Q: The site we want to cover is awkward. Acidic side chains sit next to greasy and aromatic ones, so a binder has to offer positive charge in some places and hydrophobic surface in others, without confusing the two. The target is a HicB-like antitoxin domain from Lactobacillales, and the binder is a 79-residue minibinder. What should a reader know before we change anything?
Target sequence: MNPITKIWRRKMKKRLVVYPAIFDDSENKKGVYSVEFPDVPDALTYGNSLAEALDRAPEALGLSLYELENLPDPSDINDIRKKNPQAIVNLVSVDLEKIRLTVKVPYVRKNTTLPADIAQQAEERNINFSETLLEGLKQKLKP
Starting binder sequence: MSEPQKVLVRKRKRKLDEPFEEVSKSDDPEKRREALEAAEAALAALDRLEAKLGISEREFVAELKDVWREFIRQLKELQ

Computed backbone of the complex, before any changes:
Amino acid sequence: MNPITKIWRRKMKKRLVVYPAIFDDSENKKGVYSVEFPDVPDALTYGNSLAEALDRAPEALGLSLYELENLPDPSDINDIRKKNPQAIVNLVSVDLEKIRLTVKVPYVRKNTTLPADIAQQAEERNINFSETLLEGLKQKLKP
Amino acid sequence: MSEPQKVLVRKRKRKLDEPFEEVSKSDDPEKRREALEAAEAALAALDRLEAKLGISEREFVAELKDVWREFIRQLKELQ
């Protein structure tokens, strides 16, 4: 296999799956949607709007499935709609290979030094230094 | 935990009632084993997810894990 074909195949390598999801705001404030997958009980999320719920659903699905070798069979969406007549029931797709690649981020150790008074205050408040550093770096790395 | 996350925990807990009743009525060891395997798989998936989340999401996942642990406990007590 030549290098160009290998690169092309890697960019096109996908593991697309599709499952029905239930979007329901009846138990939240109007417009705040719970998202559940009948076939993937641990795949759960919500959105503060339908658009946000739709946007977050693929990642929730993918995080639950990407490590599985034997995927659950998807239910028939029409059967799900019959059981949930007051909810929005849509198909949700996700690329499990994309999820797998984004989750496999290696961690490295970085030593740092802080002013003693700031470090003491952070410890007294049980602030996680690594999580705080990561959040700060993510903010600065935004385009 | 946010209010929508509390709603999701309640909805999951409620949705386990029907599968439990089906297994309980059947008195079929195969159905109980299958339900246990599925519940253990869901719990294992939540364990993997918990390791990757921030503090507020970890509380939500922990509550979901407790729902599945209680379901497993109830299934094991069927005799």
């Amino acid at each position: 296999m030549n290098p160009i074909t290998k690169i092309w195949r890697r960019k096109m390598k996908k593991r697309l799956v599709v499952y029905p999801a239930i979007f329901d705001d009846s138990e939240n404030k109007k417009g705040v949607y719970s998202v559940e997958f009948p076939d993937v009980p641990d795949a759960l999320t919500y959105g503060n709007s339908l658009a946000e719920a739709l946007d977050r659903a693929p990642e929730a699905l993918g995080l639950s499935l990407y490590e599985l070798e034997n995927l659950p069979d998807p239910s028939d969406i029409n059967d799900i709609r019959k059981k949930n007549p007051q909810a929005i029931v849509n198909l949700v797709s996700v690329d499990l290979e994309k999820i797998r690649l984004t989750v496999k981020v290696p961690y490295v150790r970085k030593n740092t030094t802080l002013p003693a008074d700031i470090a003491q205050q952070a410890e007294e408040r049980n602030i996680n230094f690594s999580e705080t550093l990561l959040e700060g770096l993510k903010q600065k790395l935004k385009p | 935990m946010s209010e929508p996350q509390k709603v999701l925990v309640r909805k999951r807990k409620r949705k386990l009632d029907e599968p439990f009743e089906e297994v309980s009525k059947s008195d079929d060891p195969e159905k109980r084993r299958e339900a246990l395997e599925a519940a253990e798989a869901a719990l294992a998936a939540l364990d993997r997810l918990e390791a990757k989340l921030g503090i507020s999401e970890r509380e939500f996942v922990a509550e979901l894990k407790d729902v599945w642990r209680e379901f497993i406990r109830q299934l094991k007590e069927l005799q």

A: Every structure and every outcome here is the product of calculation, and no binding has been measured. On the target, the acids are D24, E27, E36, D42 and E67, and the hydrophobic and aromatic surface includes V32, L44, Y46, L63, Y66 and V103. The binder is modelled as three helices. On its helix 1, P4, Q5 and L8 cover the target's Y46 region, while K11, R14 and K15 pair with target acids. Helix 2 puts A45 and L46 by the target's D42, R48 by E67, L49 on L63 and K52 on V103. From helix 3, F60 and L64 reach L44, and W68 rests on P41. Each step below is compared with the parent, the best design so far.

Q: Take R12->M first. What does the arginine do in the parent?

A: The binder's R12 lies on helix 1, where its side chain hydrogen-bonds to the backbone of the target's P41 and rests against that proline. Methionine is a predicted loss, so the parent stays. M12 lies against the target's L44 instead. A likely reason is that methionine's nonpolar side chain cannot replace the arginine's hydrogen bond, and the new hydrophobic contact doesn't make up for it.

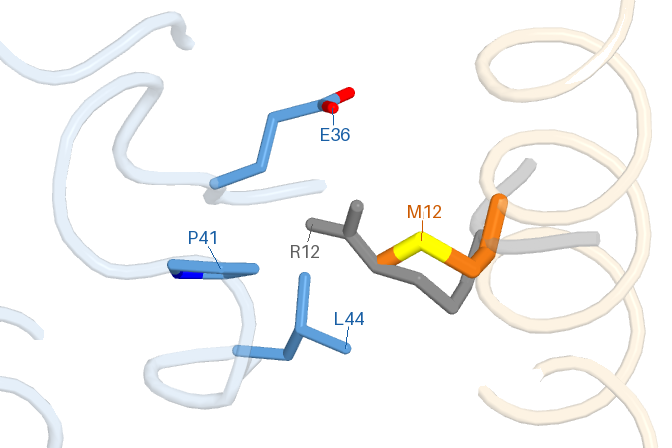
R12->M on the binder, with the old side chain in gray, the new one in orange and the target's E36, P41 and L44 in blue. Throughout, dashed lines are the polar contacts of just the one model drawn; some don't hold up in repeat predictions, and the text doesn't count them.

Q: Next, four mutations arrive together: S2->V, K15->Y, L46->M and I55->L. What do those positions contribute?

A: In the parent, the binder's K15 forms a salt bridge with the target's E36, L46 sits against D42, S2 only grazes Y46, and I55 has no steady contact with the target. The calculation disfavors the set, and none of it is kept. Y15 now hydrogen-bonds to the backbone of the target's P38 and leans on P41. M46 stays by D42, while V2 and L55 touch nothing steadily. R12 picks up the salt bridge to E36 and a contact with L44, but K11 loses its packing against E27. Giving up the positive charge at 15 may be part of the cost, though four changes at once can't be separated.

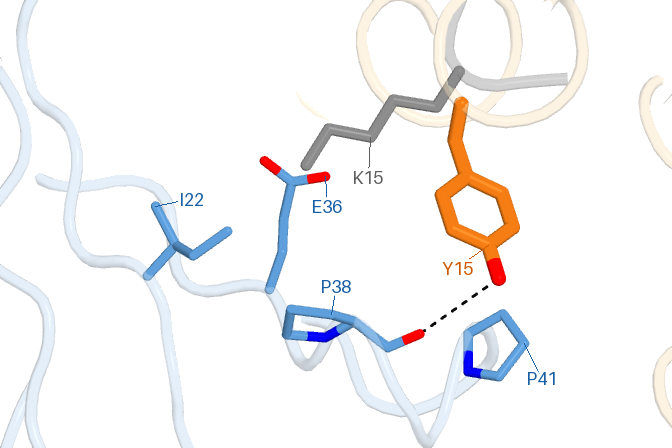
K15->Y on the binder, near the target's I22, E36, P38 and P41.

Q: Now P4->L, Q5->F, L8->Y and K52->W, all larger or more hydrophobic side chains. Where do the originals sit?

A: Three are on the binder's helix 1: P4 against the target's V32 and Y46, Q5 against Y46, and L8 across S34, L44, T45 and Y46. K52, on helix 2, lies against V103. Together the mutations bring a large predicted loss, and the model no longer settles on one way of docking the binder, so there are no new contacts to read. Perhaps the added bulk doesn't fit a surface that is already covered, but no single mutation can be blamed.

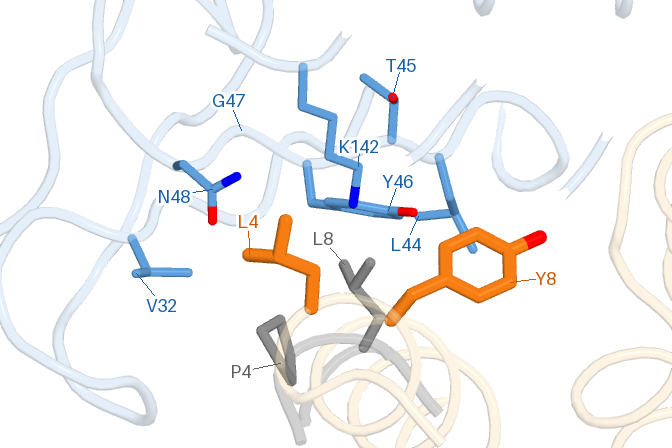
P4->L and L8->Y on the binder, near the target's V32, L44, T45, Y46, G47, N48 and K142.

Q: Going the other way in size on helix 1, what about V7->A and L8->A, combined with R48->S and R58->W?

A: The binder's V7 covers the target's E27 and N28, L8 spans S34, L44, T45 and Y46, and R48 pairs with E67. R58 has no steady contact with the target. This step is strongly disfavored, again without a dependable docked arrangement, and the parent is unchanged. Trimming two hydrophobic side chains and removing a charge would each be expected to cost something, but the shares can't be told apart.

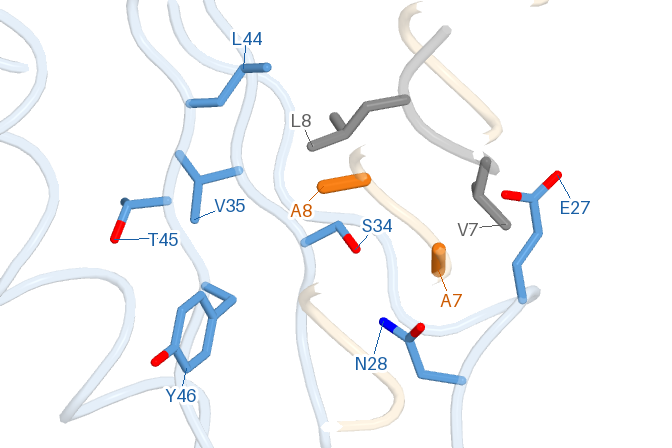
V7->A and L8->A on the binder, near the target's E27, N28, S34, V35, L44, T45 and Y46.

Q: Then consider L8 alone, as L8->T.

A: The same four target residues are at stake: S34, L44, T45 and Y46. This single mutation is enough for a large predicted loss, and the binder's placement becomes uncertain. Threonine is smaller and more polar than leucine, so it probably gives too little hydrophobic cover here. The two earlier sets that changed L8 also fared badly, which agrees with this without proving it.

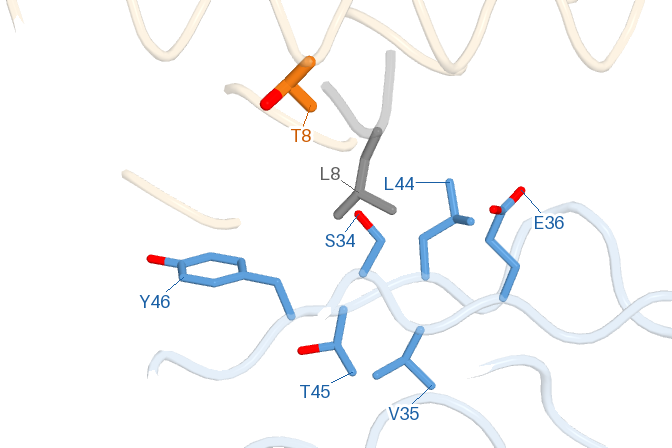
L8->T on the binder, laid onto the earlier design's pose, near the target's S34, V35, E36, L44, T45 and Y46.

Q: On helix 3, L64->S also swaps a leucine for a small polar residue. What does L64 touch?

A: It rests on the target's L44. Serine is a predicted loss, plain but not as severe as the one at L8, and the leucine stays. S64 only grazes L44. The likely reason is simple: a small hydroxyl side chain covers a leucine poorly.

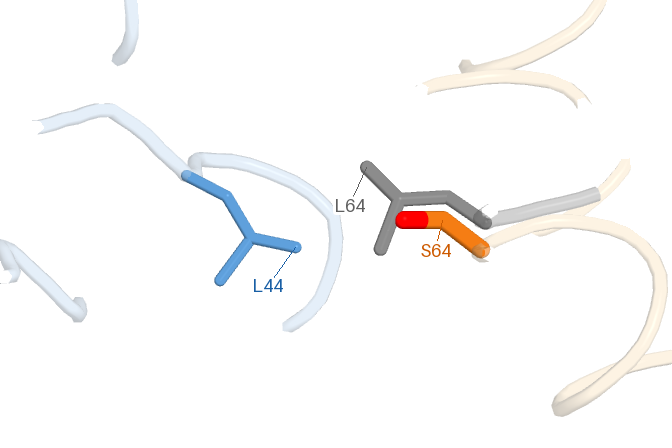
L64->S on the binder, near the target's L44.

Q: What about A42->T on helix 2, where the alanine is small to begin with?

A: The binder's A42 makes only marginal contact with the target's D42, which happens to share its number. Threonine is a predicted gain, so A42->T is carried forward into a new parent. T42 now rests on the target's P41. Nearby, R12 gives up its hydrogen bond to the P41 backbone and forms a salt bridge with the target's E36. The slightly larger side chain probably fills space that alanine leaves open.

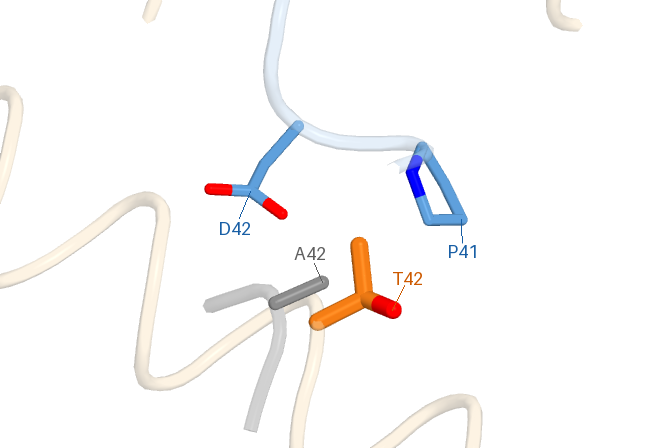
A42->T on the binder, near the target's P41 and D42.

Q: With T42 in place, take R14->P on helix 1.

A: The binder's R14 forms a salt bridge with the target's E27. Proline brings a large predicted loss and no settled docking, so R14 remains. Two causes are plausible, and this mutation can't separate them: the positive charge is gone, and proline fits poorly within a helix.

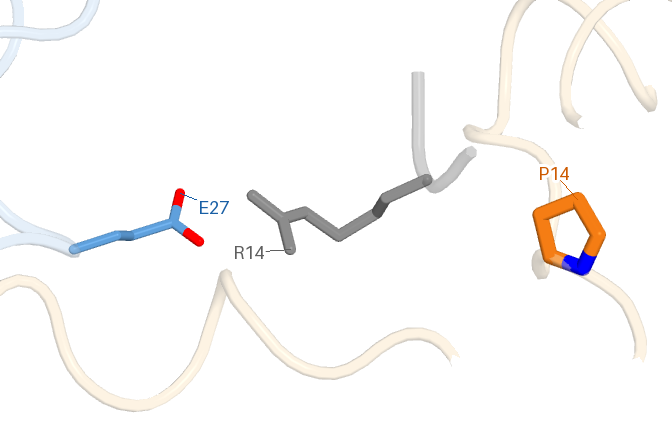
R14->P on the binder, laid onto the earlier design's pose, near the target's E27.

Q: L46->Y puts an aromatic ring on helix 2. What is there now?

A: The binder's L46 sits against the target's D42. The calculation sees no real difference with tyrosine, and the parent keeps its leucine. Y46 stays against D42 and adds a hydrogen bond to that residue's backbone, while the binder's L49 gains contact with the target's L63. The position seems to tolerate an aromatic side chain, but the contacts don't show why the extra ones bring no predicted benefit.

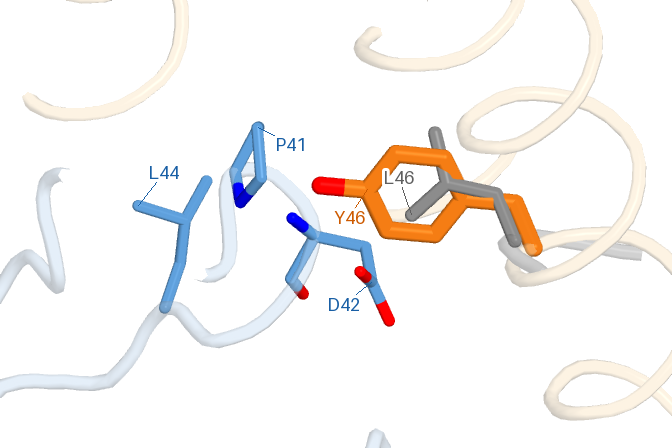
L46->Y on the binder, near the target's P41, D42 and L44.

Q: Next come R12->T, R48->E, K52->E and L64->E together. What do they replace?

A: In this parent, the binder's R12 pairs with the target's E36 and R48 with E67. K52 pairs with E67 too, and also hydrogen-bonds to Y66 and lies against it. L64 covers L44. The set is heavily disfavored and leaves no reliable placement. Two of the new glutamates would stand near the target's E67, where like charges should repel, and a third replaces a hydrophobic contact. That fits the result, though the mutations can't be ranked.

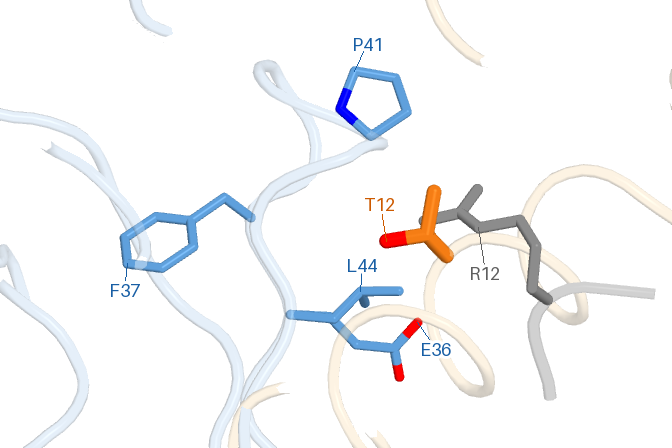
R12->T on the binder, laid onto the earlier design's pose, near the target's E36, F37, P41 and L44.

Q: And if K52 keeps its charge, as K52->R?

A: The binder's lysine holds the target's Y66 and E67, as just described. Arginine comes out level with it, so the parent stands. R52 makes the same set of contacts: the hydrogen bond and packing with Y66, and the salt bridge with E67. The two side chains carry the same charge and have similar reach, which probably explains the tie.

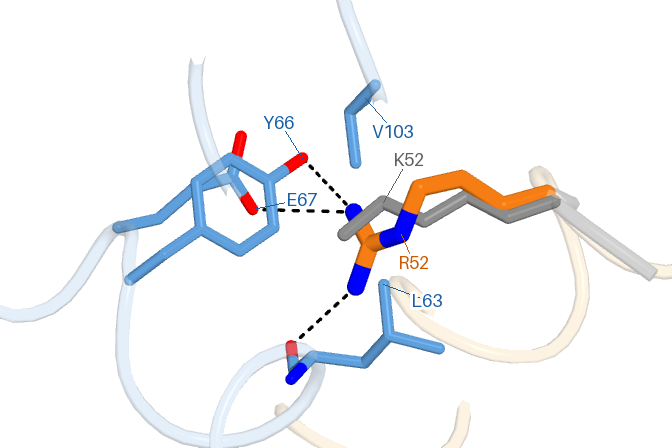
K52->R on the binder, near the target's L63, Y66, E67 and V103.

Q: Back to R14, now as R14->L. What does this test that proline couldn't?

A: Leucine is comfortable in a helix, so it removes the charge facing the target's E27 without proline's backbone problem. The predicted loss is again large, and the docking is again unsettled. Losing the positive charge therefore looks sufficient to explain the damage, whatever proline adds to it.

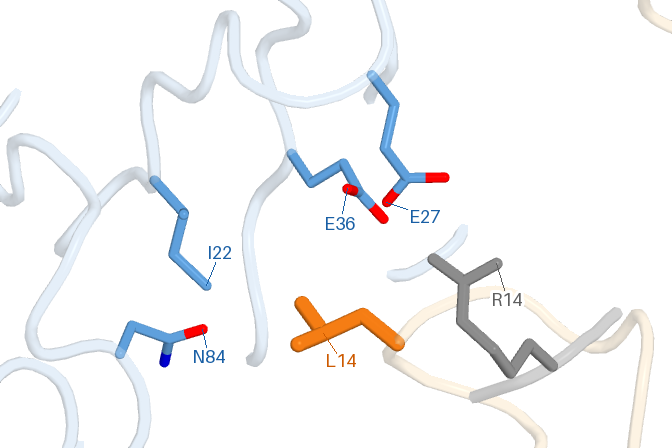
R14->L on the binder, laid onto the earlier design's pose, near the target's I22, E27, E36 and N84.

Q: Consider A45->G, L46->F, K52->I and E77->A as one step. What is being given up?

A: The binder's A45 and L46 both sit against the target's D42, K52 has its contacts with Y66 and E67, and E77 has no steady contact with the target. The set is a predicted gain, and all four mutations enter the new parent. F46 now touches both D42 and L44. I52 only skims L63, Y66 and V103, and G45 only brushes D42. L49 gains contacts with D42 and L63, and R12 gains one with L44, while W68 loses P41. More hydrophobic contact around L44 and L63 may outweigh the lost charge at 52, but the credit belongs to the set.

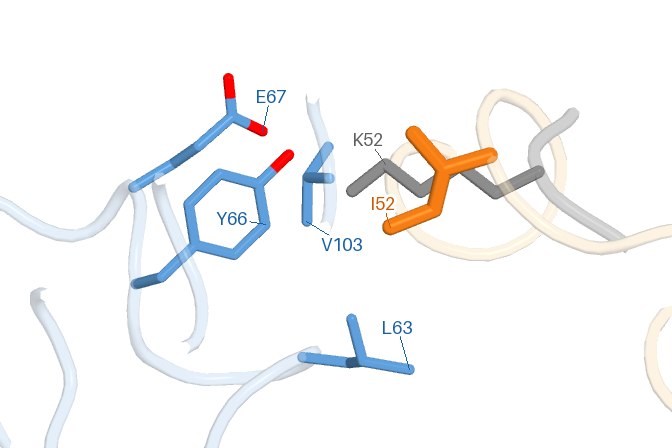
K52->I on the binder, near the target's L63, Y66, E67 and V103.

Q: L49 now touches two target residues. What happens with L49->Y?

A: Those residues are the target's D42 and L63. Tyrosine is a large predicted loss, so the leucine stays. Y49 keeps L63 and hydrogen-bonds to the backbone of D42, the binder's T42 reaches D42, and the binder's E57 pairs with the target's R56. Against that, F60 loses its contact with L44. On paper this looks like a fair trade, so the contacts don't explain the size of the drop.

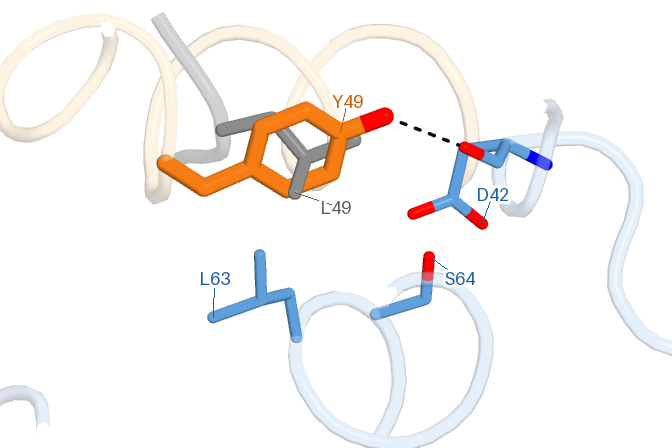
L49->Y on the binder, near the target's D42, L63 and S64.

Q: F60 has come up as a neighbor of L44. What about F60->M?

A: The binder's F60 lies against the target's L44 from helix 3. Methionine is strongly disfavored, and the model loses a dependable placement. It is hydrophobic too, so greasiness alone doesn't seem to be enough. The flat aromatic ring may matter here.

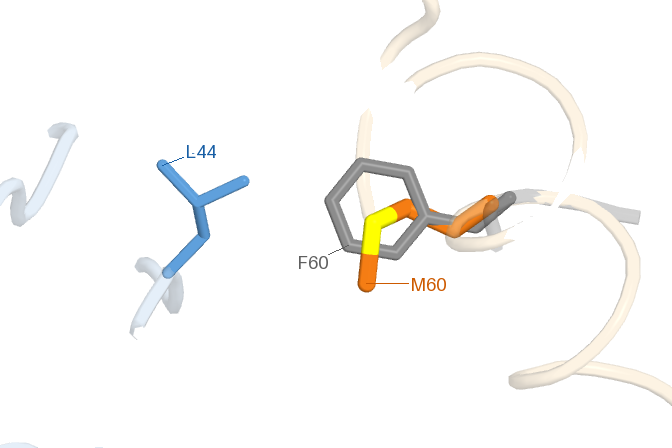
F60->M on the binder, laid onto the earlier design's pose, near the target's L44.

Q: R12 has changed partners since the start. What does R12->V do in this parent?

A: Here the binder's R12 pairs with the target's E36 and touches L44. Valine is a predicted gain and is carried forward. V12 keeps the L44 contact and drops the salt bridge, while W68 regains P41. Methionine lost out at this position in the starting design, but there the arginine still held the P41 backbone, a bond already absent from this parent. With that gone, a compact hydrophobic side chain beside L44 may suit the site better.

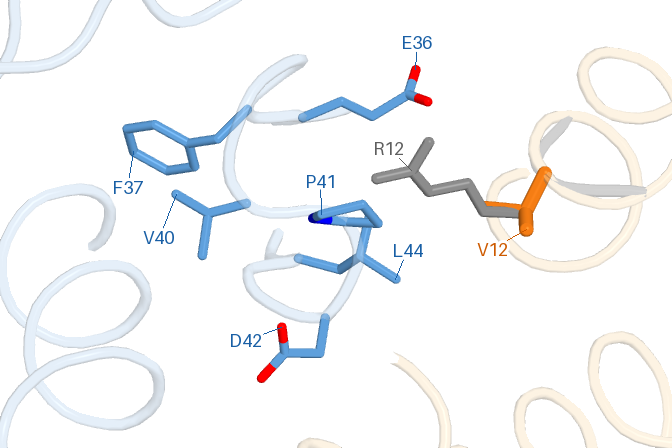
R12->V on the binder, near the target's E36, F37, V40, P41, D42 and L44.

Q: L16->A, on helix 1, changes a residue with no steady contact with the target. Does it matter?

A: It does: the calculation disfavors alanine, and the parent keeps L16. A16 has no steady contact with the target either, but others shift. L8 gains Y46 and loses E36, K11 gains packing against E36, I52 loses V103, and W68 loses P41. Leucine's larger side chain may help support the binder's own structure, which would be an indirect effect.

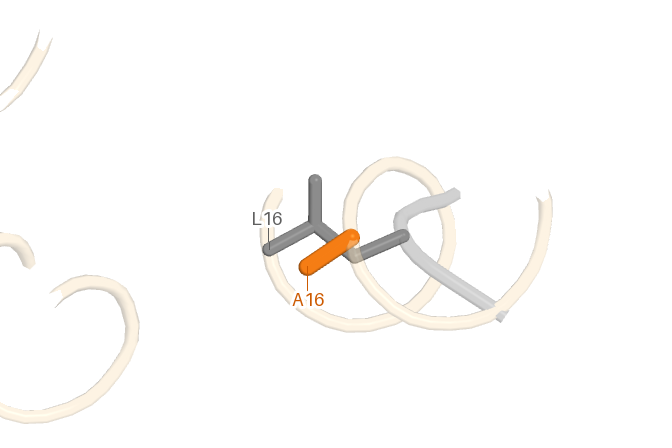
L16->A on the binder, with the old binder laid onto the new pose and no target residue close enough to be drawn.

Q: So which design stands at the end, and what does this target want from a binder?

A: The best is the parent from the R12->V step, carrying R12->V, A42->T, A45->G, L46->F, K52->I and E77->A. It is predicted to be far better than the starting design, with a confidently modelled interface.
Final binder sequence: MSEPQKVLVRKVKRKLDEPFEEVSKSDDPEKRREALEAAEATLAGFDRLEAILGISEREFVAELKDVWREFIRQLKALQ

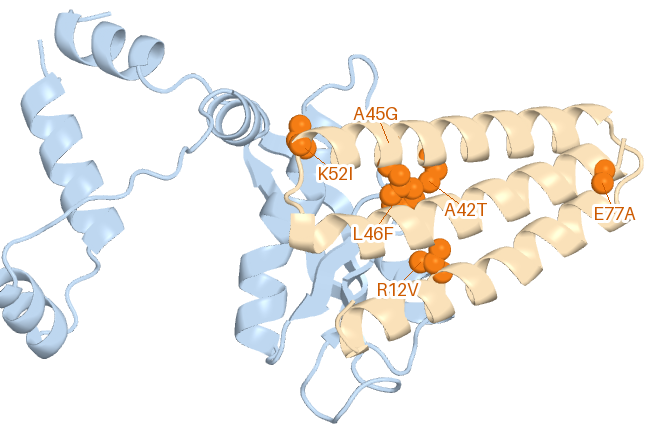
The whole final complex, with the target in pale blue, the binder in pale orange and the side chains that differ from the start as orange spheres.

Q: And the general lessons?

A: The predictions favor positive charge on helix 1 where it faces the target's acids. R14 opposite E27 is the clearest case, since both uncharged replacements fail badly. K11 and K15 also pair with acids, but K11 was never changed, and K15 only within a set. Hydrophobic cover matters just as much: leucine at L8 and L64, leucine rather than tyrosine at L49, and phenylalanine rather than methionine at F60, even though F60's contact with L44 is not among those listed for the final design.

Other positions depend on their surroundings. At 12, arginine beats methionine in the starting design, yet valine beats arginine later. At 52, lysine and arginine tie, and isoleucine appears in a winning set, while tryptophan and glutamate appear only in losing ones. At 46, tyrosine matches leucine, and phenylalanine belongs to that same winning set. A small side chain that fills a gap, like T42 against P41, can also help.

What to avoid, then, is small polar residues over L44 and its neighbors, loss of the charge facing E27, and, more tentatively, new acids near E67. Residues that never touch the target, such as L16, deserve care too.